# Design review: a minibinder against a SET domain methyltransferase

The target is a SET domain-containing protein-lysine N-methyltransferase from Planctomycetota.

Target sequence: MTHHNTPSPSAPSAKLDRLIRVGETHVGRGVFARRRIPGGAVLGEILGEILDDHPEDSSYVMELPSGKLLEPAAPLRFMNHSCDPNCELFYWFDEDQTVQEDRLWLQTIRPIEPGDELLIDYSWPADAAIACRCGAGNCRGWIVDPAELHLMPPEGSSDEDTPPTP

Starting binder: LTYTQTYASGYVNDTTAEYDPEKDELVVTQRLTDPRGRVEEYEYTYRREDDPDVFELLRPMVVPRAAGYLRAPSGFRLQSRRQ

In silico complex, binder last:
């Protein structure tokens, strides 16, 4: 007799596997579209392990609506950052008498072509921010919540590499 | 069917989706406005026989609402704690 939590599938992986794949990049792994995916599509839930506290060793912990932390599972844990992302994490708001779920979901912002990388804005707090070289035209120079960008040193500022005249 | 998604990033996506049952086609038109007000427009057509997995992703958005579904607005916070 078993009363185990039946392991939930790590994802709705059969369907998700037909839409995306994990691939290699110069900076490690990434998530790529297998097919053209329309904008505004809900790709699935971010599954993973719920943590009591933020581990200092994990760079990809996500915050759930309750304030609990989620260590995301493959394949979506491998999504990379962009300051101009094509995907966004979200959760459902319940404005009536319906219960809000403590879950995160992934949706697309704009159409994604086959072979394109799925990218999100990590929006890290300023004290966890690192330099960003995502290549977007609007790159902030930092992997940081845009609302906290003003707290960053000018290290990511674009000087155009033109030395100032003394 | 026409609806608007607003993203925490400041993007707004206005979608019109129409299903043609005779052709089994879903025609999607989207007007994407970035945070600075710049607009891109997209139009694409999906057929079930060509893209069954993608077609399934969009079909609930075009078919009249399923009564047991809560269609919360796309509200979004990725932000970790501020403490």
């Amino acid at each position: 007799m078993t009363h185990h939590n039946t392991p939930s599938p790590s994802a709705p992986s059969a369907k998700l596997d037909r839409l995306i794949r994990v691939g290699e990049t110069h900076v490690g792994r990434g998530v790529f579209a297998r097919r053209r995916i329309p904008g505004g599509a809900v790709l699935g839930e971010i599954l993973g392990e719920i943590l009591d506290d933020h581990p200092e060793d994990s760079s990809y912990v996500m915050e759930l609506p309750s304030g609990k932390l989620l260590e995301p599972a493959a394949p979506l844990r491998f999504m990379n950052h962009s300051c101009d992302p094509n995907c966004e994490l979200f959760y459902w708001f319940d404005e009536d008498q319906t219960v809000q779920e403590d879950r995160l979901w992934l949706q697309t912002i704009r159409p994604i072509e086959p072979g394109d990388e799925l990218l999100i804005d990590y929006s890290w707090p300023a004290d966890a921010a690192i330099a960003c070289r995502c290549g977007a035209g609007n790159c902030r120079g930092w992997i940081v919540d845009p609302a906290e960008l003003h707290l960053m040193p000018p290290e990511g500022s674009s000087d155009e590499d033109t030395p100032p005249t003394p | 069917l026409t609806y608007t998604q607003t993203y925490a990033s400041g993007y707004v996506n206005d979608t019109t989706a129409e299903y043609d049952p005779e052709k089994d086609e879903l025609v999607v038109t989207q007007r994407l406005t970035d945070p600075r007000g710049r607009v891109e427009e997209y139009e694409y057509t999906y057929r079930r026989e060509d893209d069954p997995d993608v077609f399934e992703l969009l079909r609930p958005m075009v078919v009249p609402r399923a009564a047991g579904y809560l269609r919360a607005p796309s509200g979004f916070r990725l932000q970790s704690r501020r403490q």

All structures here are computer models, and every effect on binding is predicted from them rather than measured.

## The binder's sheet and neighboring helices

The first mutant makes three substitutions in the binder: Y11N, L32F and M61A. The predicted outcome for binding is a decline. On the second strand, Y11 hydrogen-bonds to target D84 and rests against target I109, while N11 does neither. F32 trades target I109 for P111, and position 61 has little contact to lose. Losing the tyrosine is a plausible cause, though it is not tested alone.

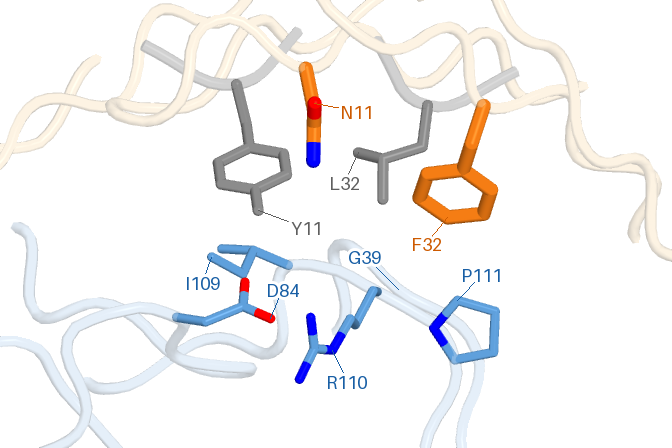
Binder L32F and Y11N, with old side chains gray, new ones orange, and target residues including D84, I109 and P111 blue. In every panel, a dashed line is a polar contact in that particular model; the text goes by what most predictions agree on, which may be fewer bonds.

Taken together, Y44F, V54G and L57M appear to disfavor binding in the model. Without its hydroxyl, F44 loses the hydrogen bond to the target's G39 backbone. In the first helix, G54 gives up packing against target R35 and P38, while M57 keeps target L19 and adds K15. The starting binder remains the working design.

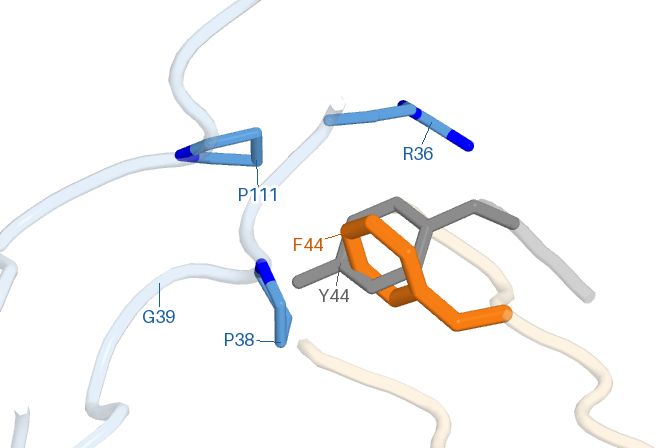
Binder Y44F beside target R36, P38, G39 and P111.

M61N, L70Y and S74D, in and around the binder's fifth strand, are predicted to strengthen binding. L70 has no stable partner, whereas Y70 lies against target V42, F90 and W92. Neither N61 nor D74 engages the target, so aromatic packing is the likeliest explanation, although the binder also shifts. This mutant becomes the working design.

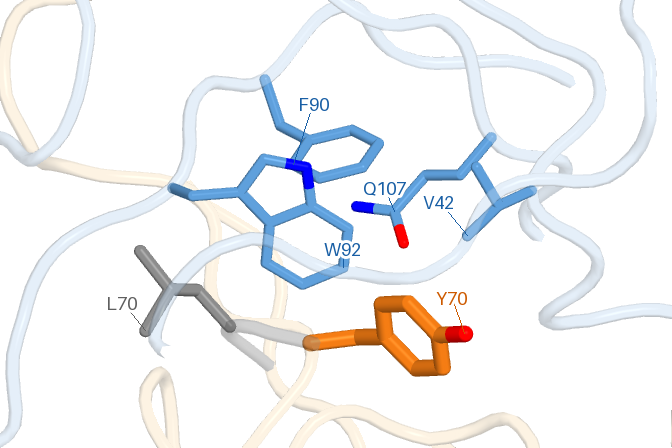
Binder L70Y near target V42, F90 and W92, with the old binder overlaid on the new pose.

Following N13D, the target is expected to be bound less well than by the working design. On the second strand, N13 grazes target G39, G40 and I109, and D13 grazes only G40. New contacts form elsewhere, but binder Q5 and Q30 lose their hydrogen bonds to the target's G40 and G39 backbone. A negative charge may be unwelcome beside this loop's carbonyls.

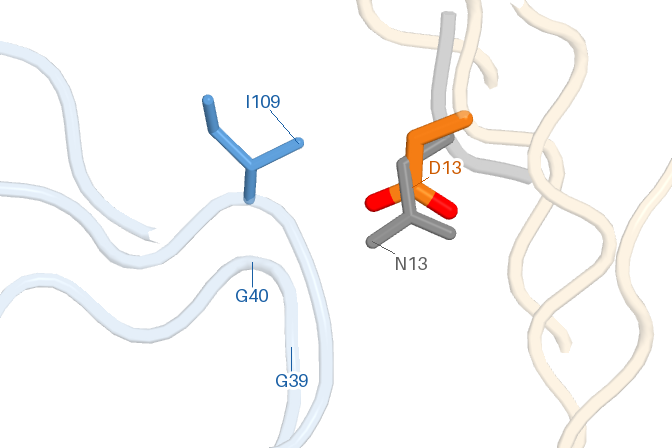
Binder N13D beside target G39, G40 and I109.

N13L, at the same position, is likely an improvement. Leucine settles against target G39, while binder Y44 gains packing with target P38 and binder Y46 bonds to the target's R36 backbone. Read alongside N13D, this suggests that the site prefers a nonpolar side chain. L13 is carried forward.

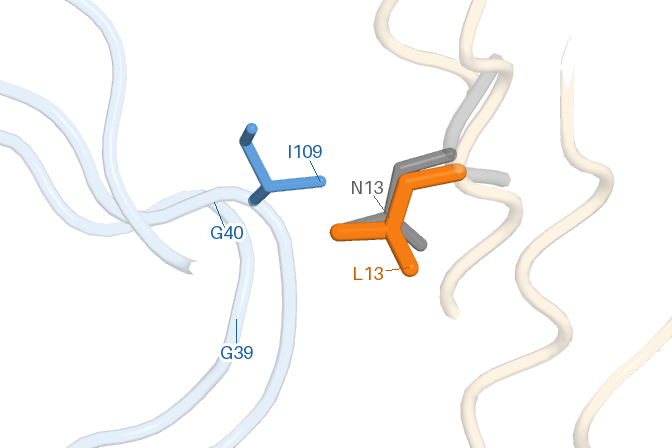
Binder N13L beside target G39, G40 and I109.

## Around the target's W92 strand and P38 loop

The binder next receives T6Y, P64A and Y69R, and computed binding improves. Y69 only brushes target F93, but R69 reaches target E95, an acidic partner suited to arginine. A64 loses the proline's contact with target W92, and position 6 stays out of the interface. The gain cannot be assigned to one substitution, and all three are kept.

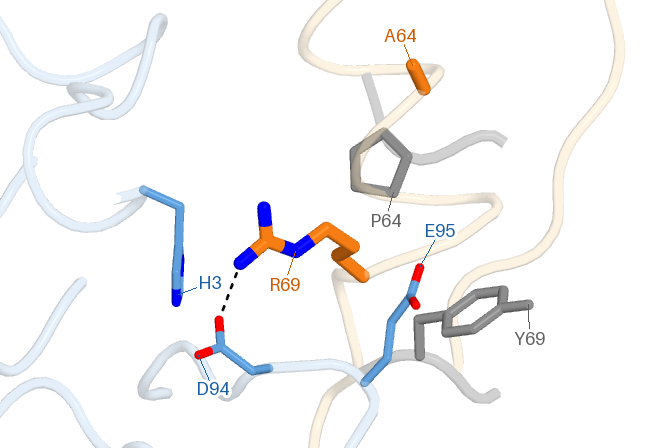
Binder Y69R and P64A with target H3, D94 and E95, the old binder overlaid on the new pose.

As a group, Q30K, V54M and P73A appear to favor binding in the model. K30 preserves the hydrogen bond to the target's G39 backbone, and the longer M54 extends from target P38 to R35 and R36. P73 has no lasting contact, whereas A73 lies along target L89, F90 and Y91 and pairs backbone to backbone with L89, plausibly using the amide hydrogen that proline lacks. Binder R69 also gains a salt bridge to target E95. All three substitutions join the working design, their separate contributions unresolved.

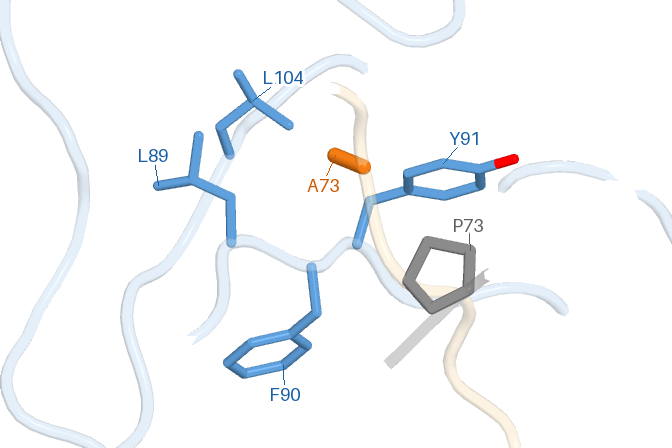
Binder P73A by target L89, F90 and Y91, with the old binder overlaid on the new pose.

L58V, in the binder's first helix, is predicted to weaken binding greatly. L58 sits against target P38, and with valine the complex cannot be modelled reliably. A shorter, beta-branched side chain may reach poorly or unsettle the helix, but there are no dependable contacts to confirm either.

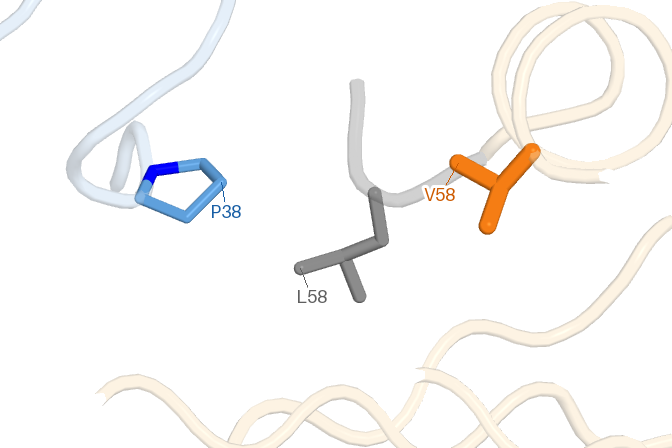
Binder L58V near target P38, with the mutant placed on the earlier pose.

With binder substitutions R36N, V63R and F76D, the target is expected to be bound about as well as by the working design. D76 loses the phenylalanine's packing with target Y60, M62 and Y122 and its backbone hydrogen bond to target W124. R63 keeps target W92 and adds packing and backbone pairing with F93, while N36 stays unengaged. Gains may offset losses, but the binder adopts a different pose, which clouds the comparison. The mutant is not retained.

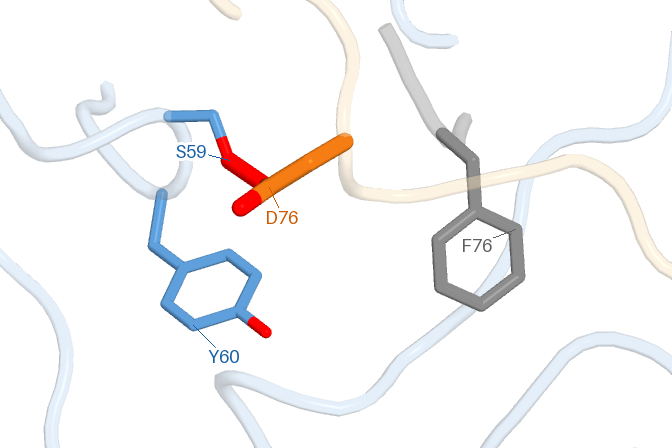
Binder F76D near target S59 and Y60, with the old binder overlaid on the new pose.

The combination of K30M, Y70L and S80R is likely a major setback. M30 still touches target G39 but cannot donate a side-chain hydrogen bond to it, and binder Q5 loses its hold on target G40. L70 keeps target W92 but loses F90. R80 packs against target W124, apparently without making up the difference.

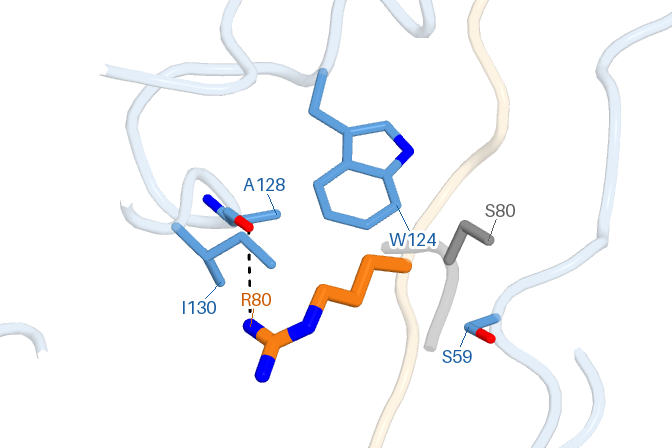
Binder S80R near target S59 and W124, with the old binder overlaid on the new pose.

A single change is made to the binder, K30I, and the predicted outcome is a steep decline. Like methionine, isoleucine contacts target G39 without the hydrogen bond, and binder Q5 again releases target G40. New contacts, including a salt bridge from binder E40 to target R110, do not rescue it. This isolates position 30 and suggests that it needs a donor, which both glutamine and lysine supply.

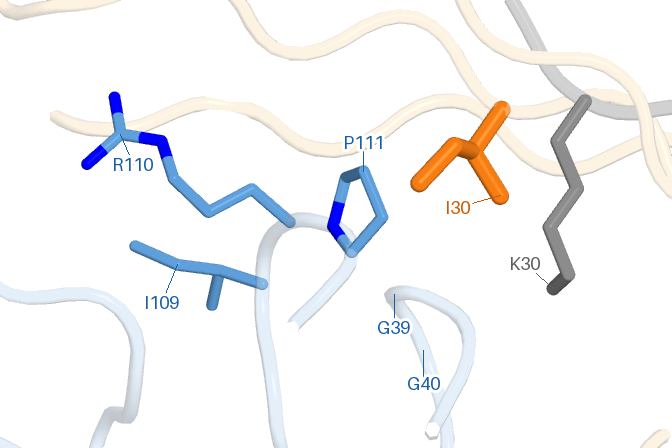
Binder K30I among target G39, G40, I109 and R110.

Taken together, D53N, Y70N and A73R appear to strongly disfavor binding in the model. In the working design, D53 forms a salt bridge with target R18, Y70 covers target F90 and W92, and A73 fits against the target's L89 strand. The mutant has no reliable placement, so lost charge, lost aromatic surface and added bulk all remain possible causes.

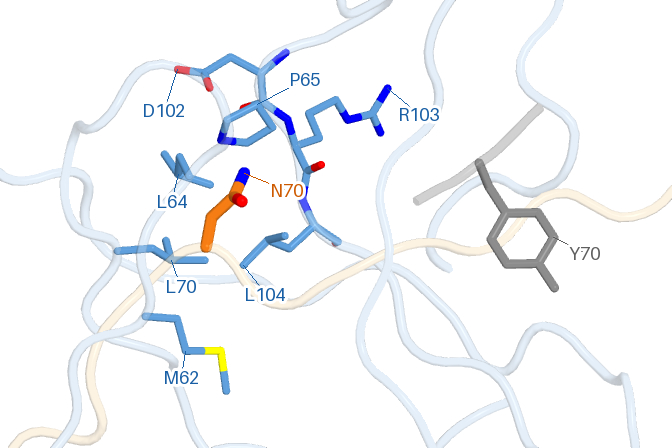
Binder Y70N with target M62, L64 and L104, the mutant placed on the earlier pose.

R69M, in a binder loop, is predicted to leave binding about as it is. Methionine loses the salt bridge to target E95 but lies against both D94 and E95, so the charge pairing seems dispensable. The working design keeps R69.

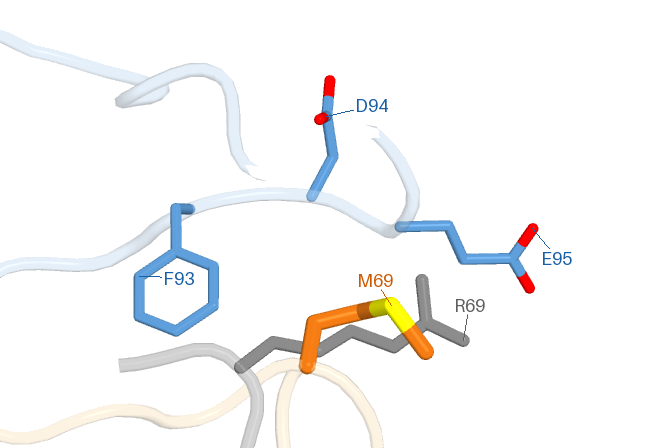
Binder R69M beside target F93, D94 and E95.

## The binder's first strand and first helix

Following Q5K, S9G and V62I, the target is expected to be bound far less well than by the working design. Q5 hydrogen-bonds to target Q107 and the G40 backbone, while S9 makes only glancing contact and V62 none that persists. Lysine cannot accept a hydrogen bond as glutamine's amide can, and glycine may loosen its loop. Both explanations are tentative, since the mutant yields no trustworthy complex.

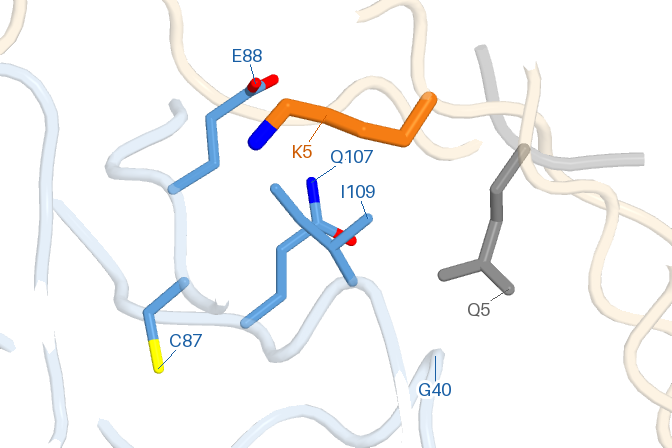
Binder Q5K near target G40, E88 and Q107, with the mutant placed on the earlier pose.

L58F is likely a large setback. Phenylalanine fails to keep the leucine's contact with target P38, and neighboring binder L57 comes away from target P38 and A41. With both a smaller and a larger side chain faring badly, position 58 seems to depend on shape as well as hydrophobicity.

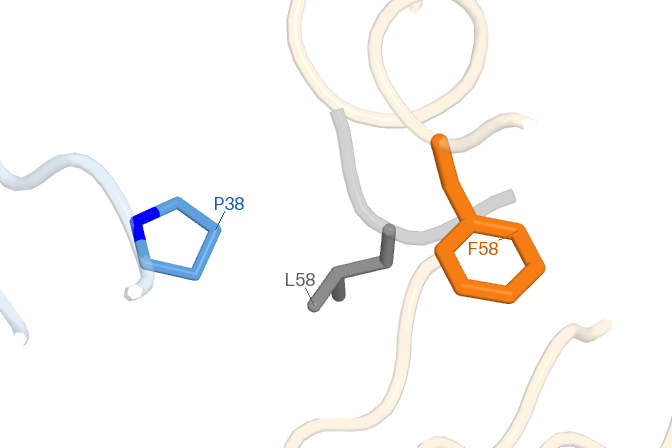
Binder L58F near target P38.

The substitution L57I is made in the binder, and predicted binding declines. I57 retains target L19 and A41 but misses P38, and binder Q5 loses its packing against target G40. Branching closer to the backbone probably keeps isoleucine from spanning the same patch, and L57 stays.

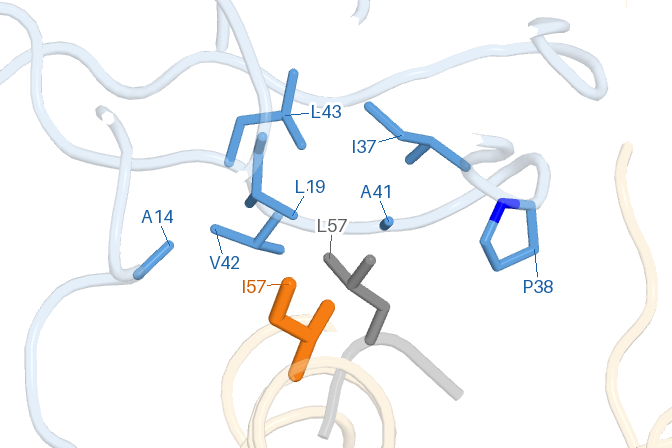
Binder L57I among target L19, P38 and A41.

## The whole interface

The best design carries T6Y, N13L, Q30K, V54M, M61N, P64A, Y69R, L70Y, P73A and S74D. It is predicted to bind far better than the starting binder, with a confidently modelled interface.

Final binder: LTYTQYYASGYVLDTTAEYDPEKDELVVTKRLTDPRGRVEEYEYTYRREDDPDMFELLRPNVVARAAGRYRAADGFRLQSRRQ

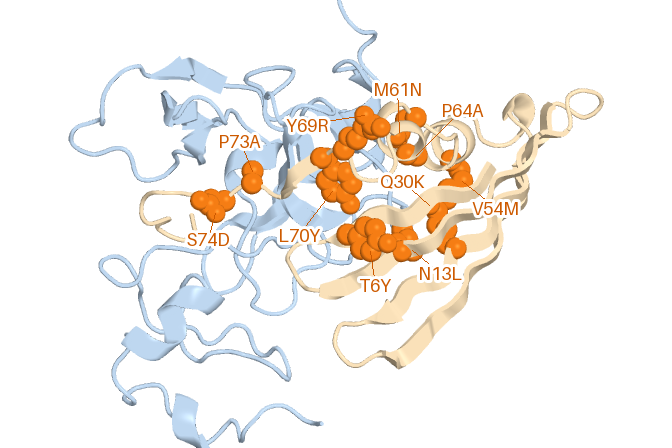
The final complex, with the target pale blue, the binder pale orange, and side chains that differ from the start as orange spheres.

The predictions most clearly favor a close fit around target P38, G39 and G40. On the binder, that means leucine at 57 and 58, a nonpolar residue such as leucine at 13, and a hydrogen-bond donor such as lysine or glutamine at 30. Evidence from combined substitutions also supports methionine at 54, glutamine at 5 and tyrosine at 11 and 44.

Along the target's L89 to W92 strand, the favored designs have tyrosine at binder position 70 and a small residue capable of backbone pairing at 73, though neither is tested alone. Binder D53 supplies an acidic partner for target R18, and binder position 69 accepts either arginine or methionine.

The predictions argue against aspartate at binder position 13, purely hydrophobic side chains at 30, and even conservative replacements for the leucines at 57 and 58.